Researcher: A tyrosine sits amid the helices that form this site on a bacterial NifU family protein.
The target is: MEERVRTLLEQEVRPVIQRDGGDIVFMGMDGKTVQVQLQGACVGCPNSAYTLQMGVERYLKQMIPEIEGVVSV
The starting nanobody is: QVQLVESGGGLAQAGGSLRLSCAASGRTSSIISMAWFRQPPGKEREFVAAGSARDWITYYADSVKGRFTISRDNAKNTVYLQMNSLKPEDTAVYYCAAVVFDSDSDELFKDYWGQGTQVTVSS

Structure prediction before any mutation:
Amino acid sequence: MEERVRTLLEQEVRPVIQRDGGDIVFMGMDGKTVQVQLQGACVGCPNSAYTLQMGVERYLKQMIPEIEGVVSV
Amino acid sequence: QVQLVESGGGLAQAGGSLRLSCAASGRTSSIISMAWFRQPPGKEREFVAAGSARDWITYYADSVKGRFTISRDNAKNTVYLQMNSLKPEDTAVYYCAAVVFDSDSDELFKDYWGQGTQVTVSS
């Protein structure tokens, strides 16, 4: 699971977020919870890391339904 | 801004095969993944298979591994689900779904769903 999560984040998600001025870094797993660092306050107007975190969680759960959540560390 | 239309559903016998199609239109370049879900009669919608848009990283539910294959045709903006060795348990409405990243939206990530296509597998 961890390897697939890291690959999806690095190969599919990070390039998309970086193109628009954000970033995401895989920090590890806590059981079935993915740990990330999120940067990129300037994606859209009053962006929050929370909005980005929620979107990444939705994406990862669609690809790997066993994931229980995504947290910012 | 993405529309998904499923087709290819119908009636099959156990052991048979069907191929579902999901045609995407609109701002398809913003799609970052495509997936198939299904909703059996009287049950909650469940994951079947997914593929990522860039490198085609795939994932399958354990119940369909080795029998179903998700594939794509980028020239047609279409994703397929090849269903082999069908079982009565595979009877469900099959939904195509997409995740879209849109930095111009407040949500950034959006889900789009098709209308569903019925698959019925008789014993």
């Amino acid at each position: 699971m961890e390897e697939r999560v890291r690959t999806l984040l690095e190969q599919e998600v990070r390039p998309v977020i970086q193109r628009d001025g954000g970033d995401i870094v895989f920090m590890g797993m806590d059981g079935k919870t993915v740990q990330v660092q999120l940067q990129g306050a300037c994606v859209g107007c009053p962006n929050s890391a929370y909005t980005l975190q929620m979107g990444v969680e939705r994406y990862l759960k669609q690809m790997i339904p066993e994931i229980e959540g995504v947290v910012s560390v | 801004q993405v529309q998904l239309v499923e087709s290819g559903g119908g009636l099959a016998q156990a052991g048979g095969s069907l191929r579902l199609s999901c045609a995407a239109s609109g701002r398809t370049s913003s799609i970052i993944s495509m997936a198939w879900f299904r909703q059996p009669p009287g049950k909650e919608r469940e994951f079947v298979a997914a593929g990522s848009a860039r490198d085609w990283i795939t994932y399958y539910a354990d119940s369909v591994k080795g029998r179903f294959t998700i594939s794509r045709d980028n020239a047609k903006n279409t994703v397929y689900l090849q269903m082999n060795s069908l079982k009565p348990e595979d009877t469900a409405v099959y939904y195509c779904a997409a995740v879209v990243f849109d930095s111009d939206s407040d949500e950034l990530f959006k889900d789009y769903w098709g209308q569903g296509t019925q698959v019925t597998v008789s014993s």
How do they meet?

Modeller: Numbering sequentially along each chain, that is target Tyr59, which lies against the binder's CDR1 and CDR3 loops. CDR2 reaches target Glu12 and Met63. Every effect I describe rests on a prediction of the interface, so structures and outcomes alike are computed, not measured.

Researcher: With Arg54Met and Val99Phe, would the binder hold on more firmly?

Modeller: No, about as firmly, by prediction. In CDR2, Met54 keeps target Pro15 but loses arginine's contacts with Glu12. In CDR3, the larger Phe99 adds target Met63 to Tyr59 and Gln62. Gains and losses may cancel, and the start remains the working design.

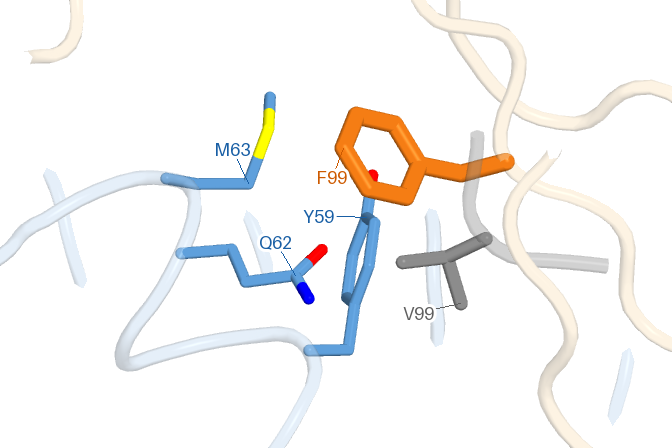
Val99Phe beside target Tyr59, Gln62 and Met63, with the old side chain gray, the new orange and target residues blue. In every panel, a dashed line is a polar contact in that particular model; the text counts only contacts that most of the models share.

Researcher: How does Asp55Arg compare with the working design?

Modeller: It probably matches it. This CDR2 edit removes a negative charge near target Glu12, keeps the backbone hydrogen bond there, and adds packing and a hydrogen bond with Gln11. These seemingly favorable contacts don't explain the flat result.

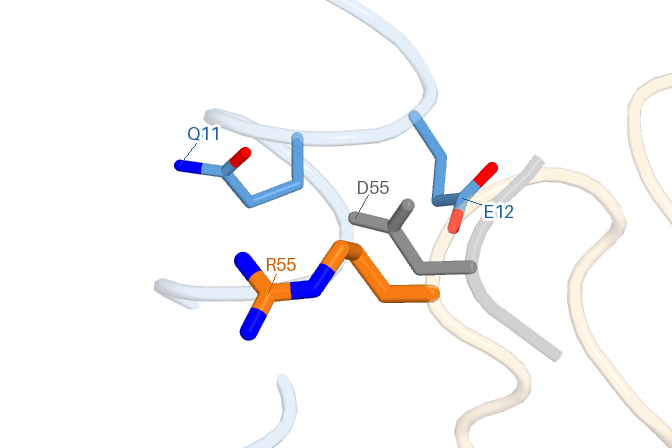
Asp55Arg beside target Gln11 and Glu12.

Researcher: What affinity change is expected from Asp55Asn with Leu108Asp?

Modeller: None to speak of. Neutral Asn55 gains a hydrogen bond to target Glu12, while Asp108 in CDR3 keeps target Leu52 but loses leucine's contact with Thr51.

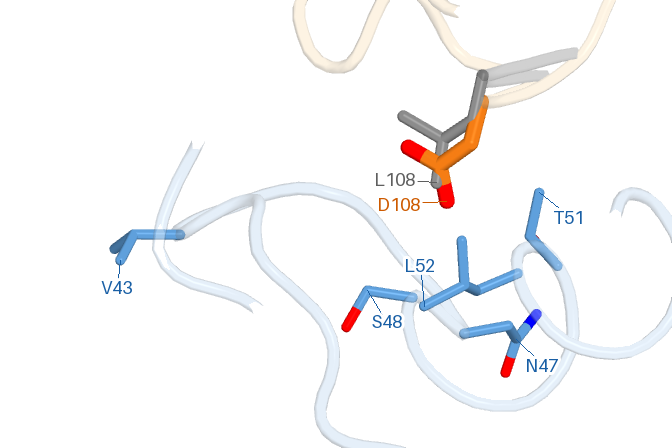
Leu108Asp beside target Thr51 and Leu52.

Researcher: Would Ser103Arg with Lys110Tyr bind any differently?

Modeller: Essentially no differently, as modelled. In CDR3, Arg103 replaces a hydrogen bond to target Asp20 with a salt bridge, but nears the like charge of target Arg19, perhaps offsetting it. Binder position 110 only grazes target Arg58 either way.

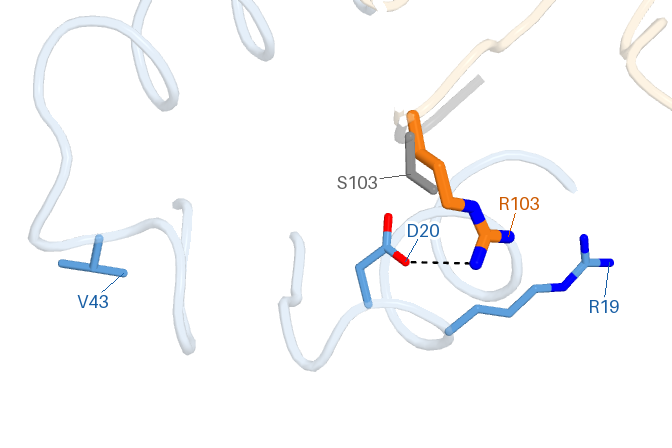
Ser103Arg beside target Arg19 and Asp20.

Researcher: Characterise the outcome of Gly51Tyr with Leu108Val.

Modeller: Impaired binding is predicted. Gly51 in CDR2 skims target Met63, and Leu108 rests on target Thr51 and Leu52, but the mutant cannot be placed reliably. Since position 108 tolerates aspartate alongside Asp55Asn, the bulky tyrosine is the likelier cause.

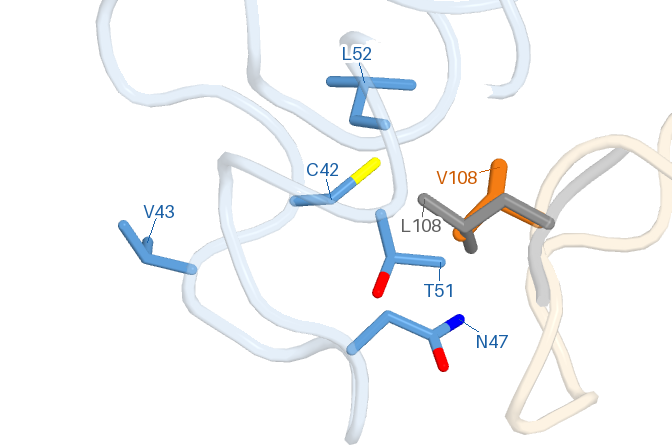
Leu108Val beside target Thr51 and Leu52.

Researcher: Would Ser103Gly give a firmer hold?

Modeller: No, the predicted hold is about the same. Glycine gives up serine's hydrogen bond and packing with target Asp20, suggesting that they contribute little.

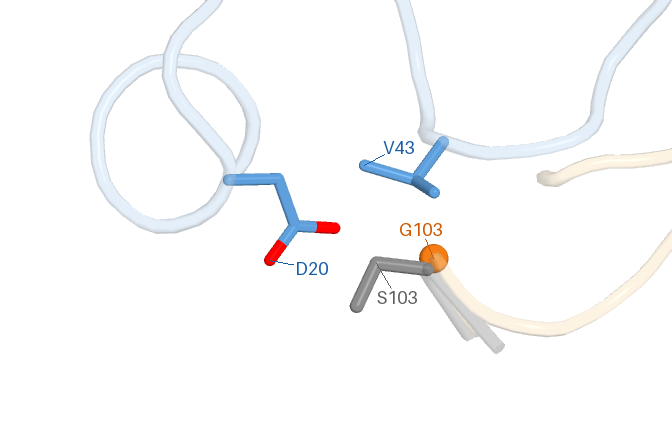
Ser103Gly beside target Asp20 and Val43.

Researcher: Evaluate Met34Val with Asp111Ser.

Modeller: This mutant is predicted to outperform the working design, and replaces it. In CDR1, Val34 brushes target Gln62, where methionine has no lasting contact. In CDR3, Ser111 gives up a salt bridge to target Arg58. Elsewhere, binder Ile57 gains target Glu12, and binder Asp62 no longer sits near the like charge of target Glu66. The benefit may be indirect, and neither edit can take sole credit.

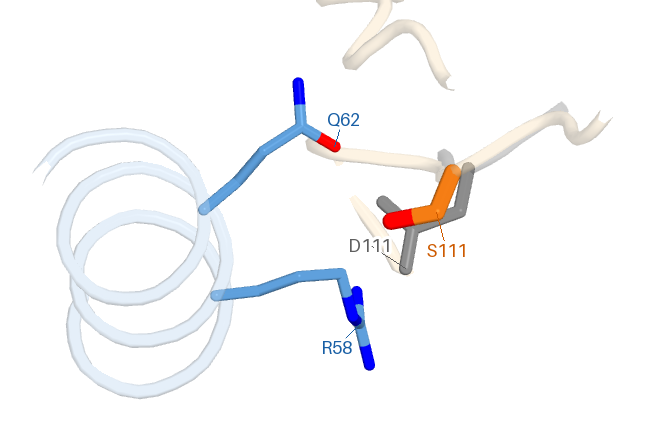
Asp111Ser beside target Arg58 and Gln62.

Researcher: What is the expected affinity change for Gly51Trp?

Modeller: A large decrease, with no dependable bound arrangement. Glycine has no side chain and lies close to target Met63, so there is probably no room for a big ring, which also fits the tyrosine mutant.

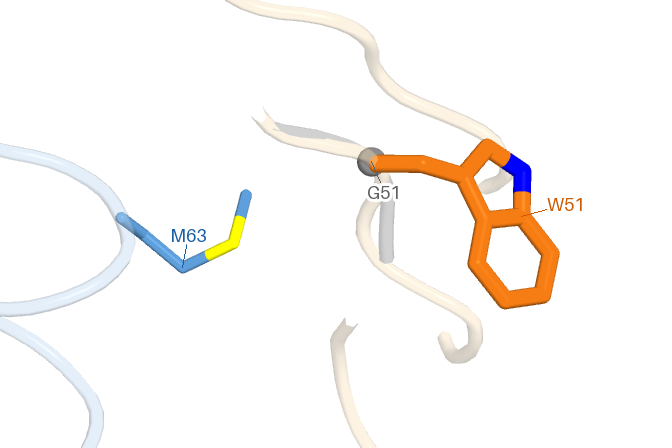
Gly51Trp laid onto the earlier design's pose, beside target Met63.

Researcher: Would Thr58Arg with Asp106Asn alter binding?

Modeller: Yes, it is predicted to weaken. In CDR2, Arg58 loses threonine's backbone hydrogen bond to target Arg4, possibly through charge repulsion. Binder position 106 stays at the fringe of target Thr51, though its edit may contribute too.

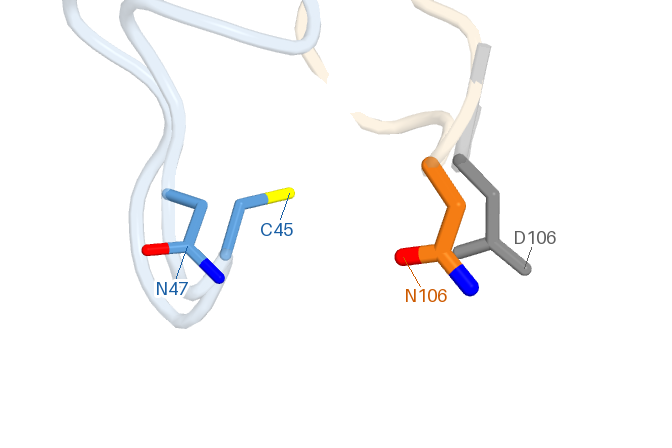
Asp106Asn beside target Cys45 and Asn47.

Researcher: What is the outcome of Leu108Thr with Phe109Tyr?

Modeller: Impaired binding, by prediction. Thr108 loses leucine's packing on target Cys45, Thr51 and Leu52. Tyr109 reaches target Leu52 but leaves Val56 and Tyr59. Both edits add hydroxyls, which may suit this largely nonpolar patch poorly.

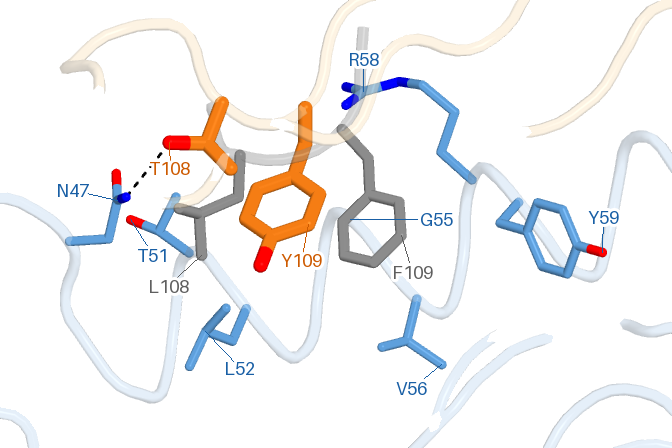
Phe109Tyr and Leu108Thr beside target Thr51, Leu52, Val56 and Tyr59.

Researcher: Would the binder grip more firmly with Ala50Trp?

Modeller: No, far less firmly in the prediction. The methyl of Ala50 in CDR2 nestles against target Met63. Tryptophan yields no trustworthy placement, probably because its bulk keeps the surfaces apart.

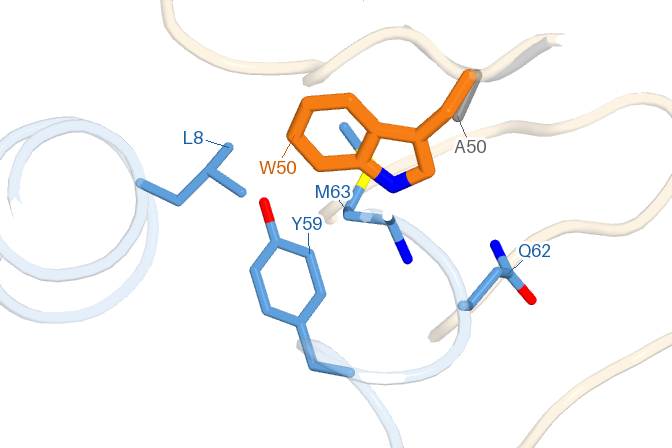
Ala50Trp laid onto the earlier design's pose, beside target Leu8, Tyr59, Gln62 and Met63.

Researcher: How does Thr58Asp with Phe101Asn compare?

Modeller: It probably falls far below the working design, and its contacts are uncertain. The edits replace Thr58, whose backbone bonds to target Arg4, and the CDR3 ring covering target Val16. Losing that nonpolar cover could matter, but either edit may be responsible.

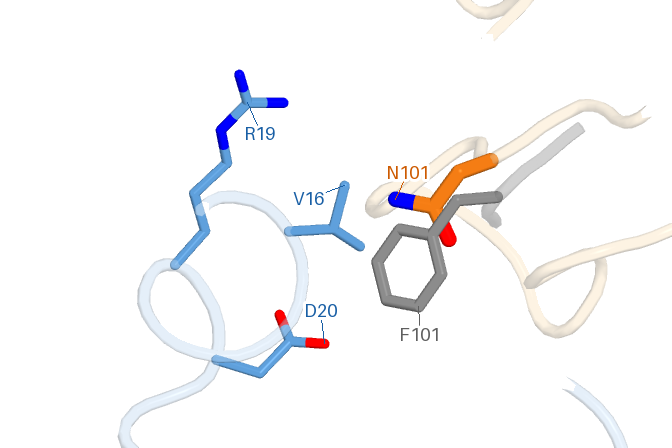
Phe101Asn beside target Val16, Arg19 and Asp20.

Researcher: What should Ser105Arg do to affinity?

Modeller: No real change is expected. Neither residue at this CDR3 position makes a lasting target contact, so the added charge presumably faces solvent.

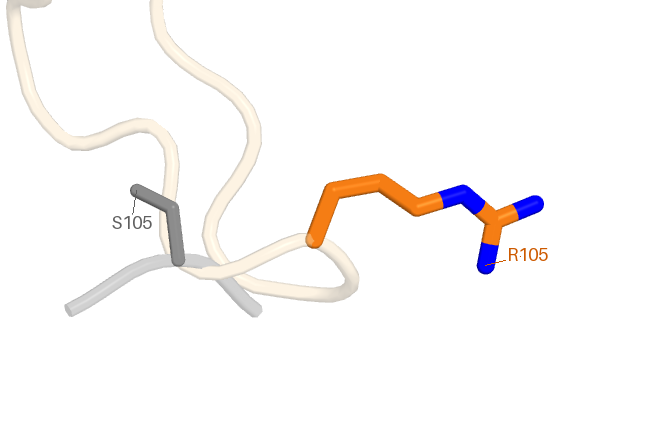
Ser105Arg, with the old binder laid onto the new pose and no target residue close enough to draw.

Researcher: Would Ile57Ala with Ser111Thr bind differently?

Modeller: Yes, more weakly, as modelled. Ile57 in CDR2 lies across target Thr7, Leu8 and Glu12, which alanine seems too short to reach. Thr111 gains a hydrogen bond to target Gln62, while binder Ser33 loses its own. Lost packing is a plausible cause, though it isn't isolated.

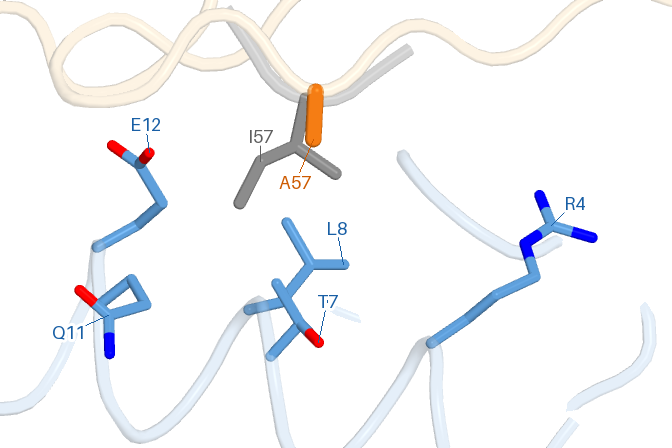
Ile57Ala beside target Thr7, Leu8 and Glu12.

Researcher: Characterise Ser33Ile with Ser111Asp.

Modeller: Severely impaired binding is predicted, without a reliable complex. Ser33 in CDR1 fits against target Tyr59 and Met63 and hydrogen-bonds to Gln62, whereas isoleucine is bulkier and lacks the hydroxyl. The starting design accommodates Asp111, so suspicion falls on Ile33.

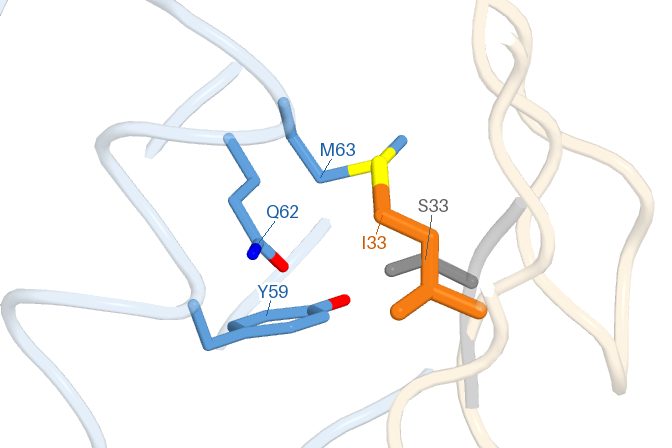
Ser33Ile beside target Tyr59, Gln62 and Met63.

Researcher: Would Gly51Thr with Ser52Thr hold more firmly?

Modeller: No, less firmly, by prediction. Thr52 preserves serine's hydrogen bond and packing with target Glu12, but Thr51 loses glycine's faint contact with target Met63. Binder Ala35 also parts from target Gln62, and binder Ile57 from target Leu8, suggesting that the added bulk shifts the fit.

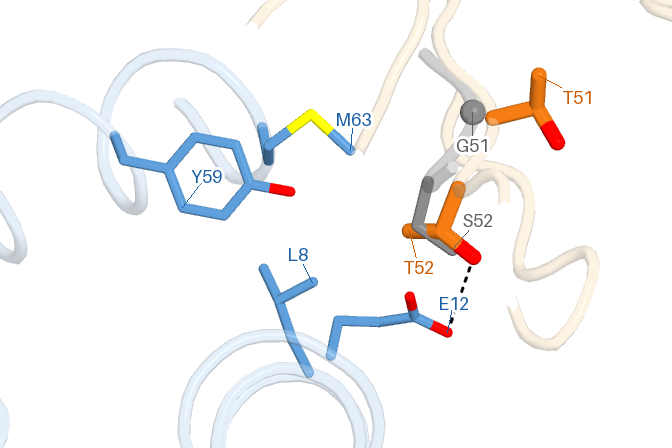
Ser52Thr and Gly51Thr beside target Leu8, Glu12, Tyr59 and Met63.

Researcher: Evaluate Phe109Ile against the working design.

Modeller: It probably underperforms. Isoleucine keeps target Gly55, Val56 and the backbone bond to Arg58, and adds Leu52, but loses target Tyr59. The Tyr109 mutant loses that contact too, so phenylalanine's plain ring seems the better fit.

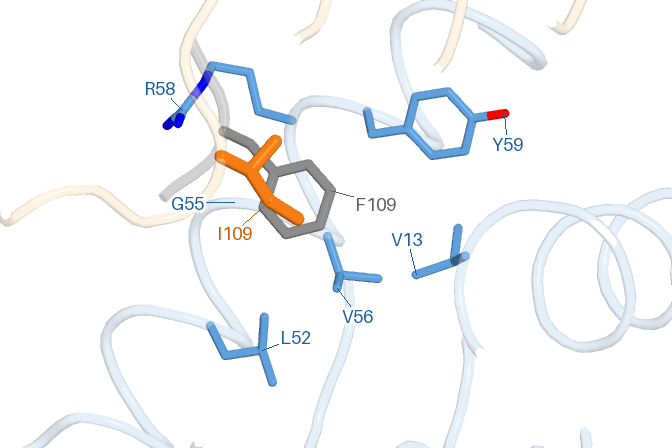
Phe109Ile beside target Leu52, Gly55, Val56 and Tyr59.

Researcher: What affinity change is expected for Ile32Met?

Modeller: An increase, and this becomes the working design. Isoleucine in CDR1 contacts target Tyr59, while methionine also reaches Val13 and Val16. Its longer, flexible side chain probably fills nonpolar space between the helices.

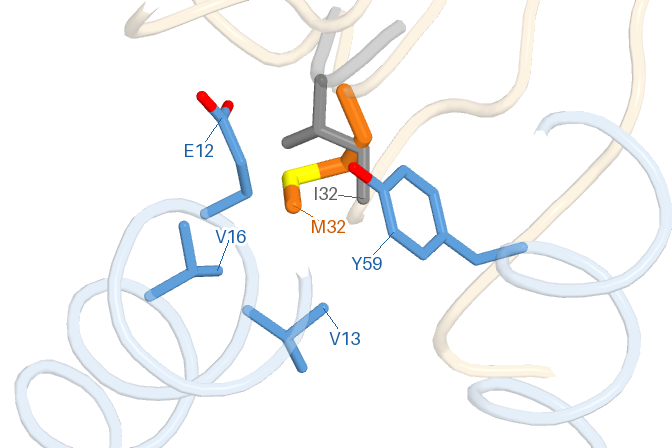
Ile32Met beside target Val13, Val16 and Tyr59.

Researcher: Would Asp55Leu with Asp106Glu bind any differently?

Modeller: Yes, more strongly in the prediction, so both edits are kept. Leu55 retains the backbone bond to target Glu12, removes the like charge and leans on Gln11. Glu106, like aspartate, hardly reaches target Thr51. Arginine and asparagine at 55 bring no gain in their mutants, so charge relief alone seems insufficient. Leucine's nonpolar shape may help, but the edits aren't separated.

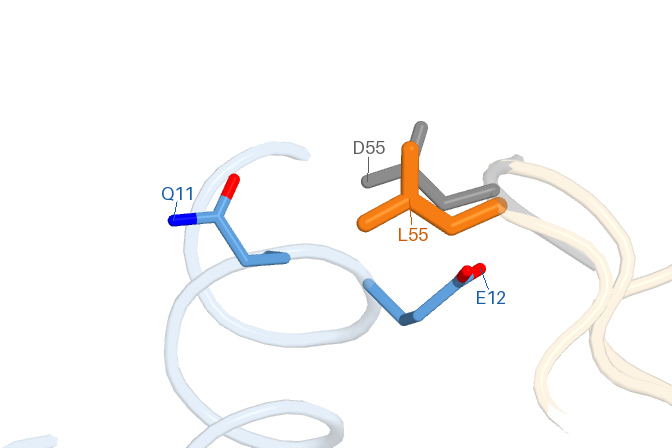
Asp55Leu beside target Gln11 and Glu12.

Researcher: Which design is best overall?

Modeller: The one carrying Ile32Met, Met34Val, Asp55Leu, Asp106Glu and Asp111Ser. It is predicted to bind far better than the start, with a confidently modelled interface.
Its sequence is: QVQLVESGGGLAQAGGSLRLSCAASGRTSSIMSVAWFRQPPGKEREFVAAGSARLWITYYADSVKGRFTISRDNAKNTVYLQMNSLKPEDTAVYYCAAVVFDSDSEELFKSYWGQGTQVTVSS

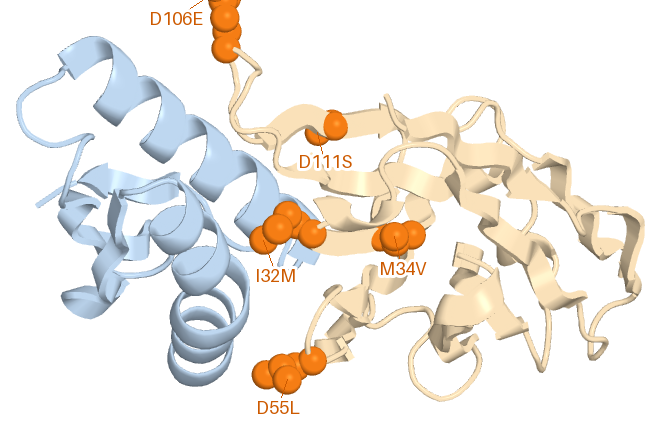
The final complex, with the target pale blue, the binder pale orange and side chains that differ from the start as orange spheres.

Researcher: What does this target want from a binder?

Modeller: The predictions favor nonpolar cover around target Tyr59, from a long, flexible Met32 and the ring of Phe109. Paired edits suggest keeping Ile57 against target Thr7 and Leu8, Phe101 over target Val16, and Thr58 by target Arg4. Near target Gln11 and Glu12, the favored design has a nonpolar Leu55 and a hydrogen-bonding Ser52.

Around target Met63, the predictions favor small binder residues: Ala50, Gly51 and probably Ser33. They argue against adding bulk there or trimming the nonpolar contacts, and show no reward for arginine at binder positions 55, 103 or 105.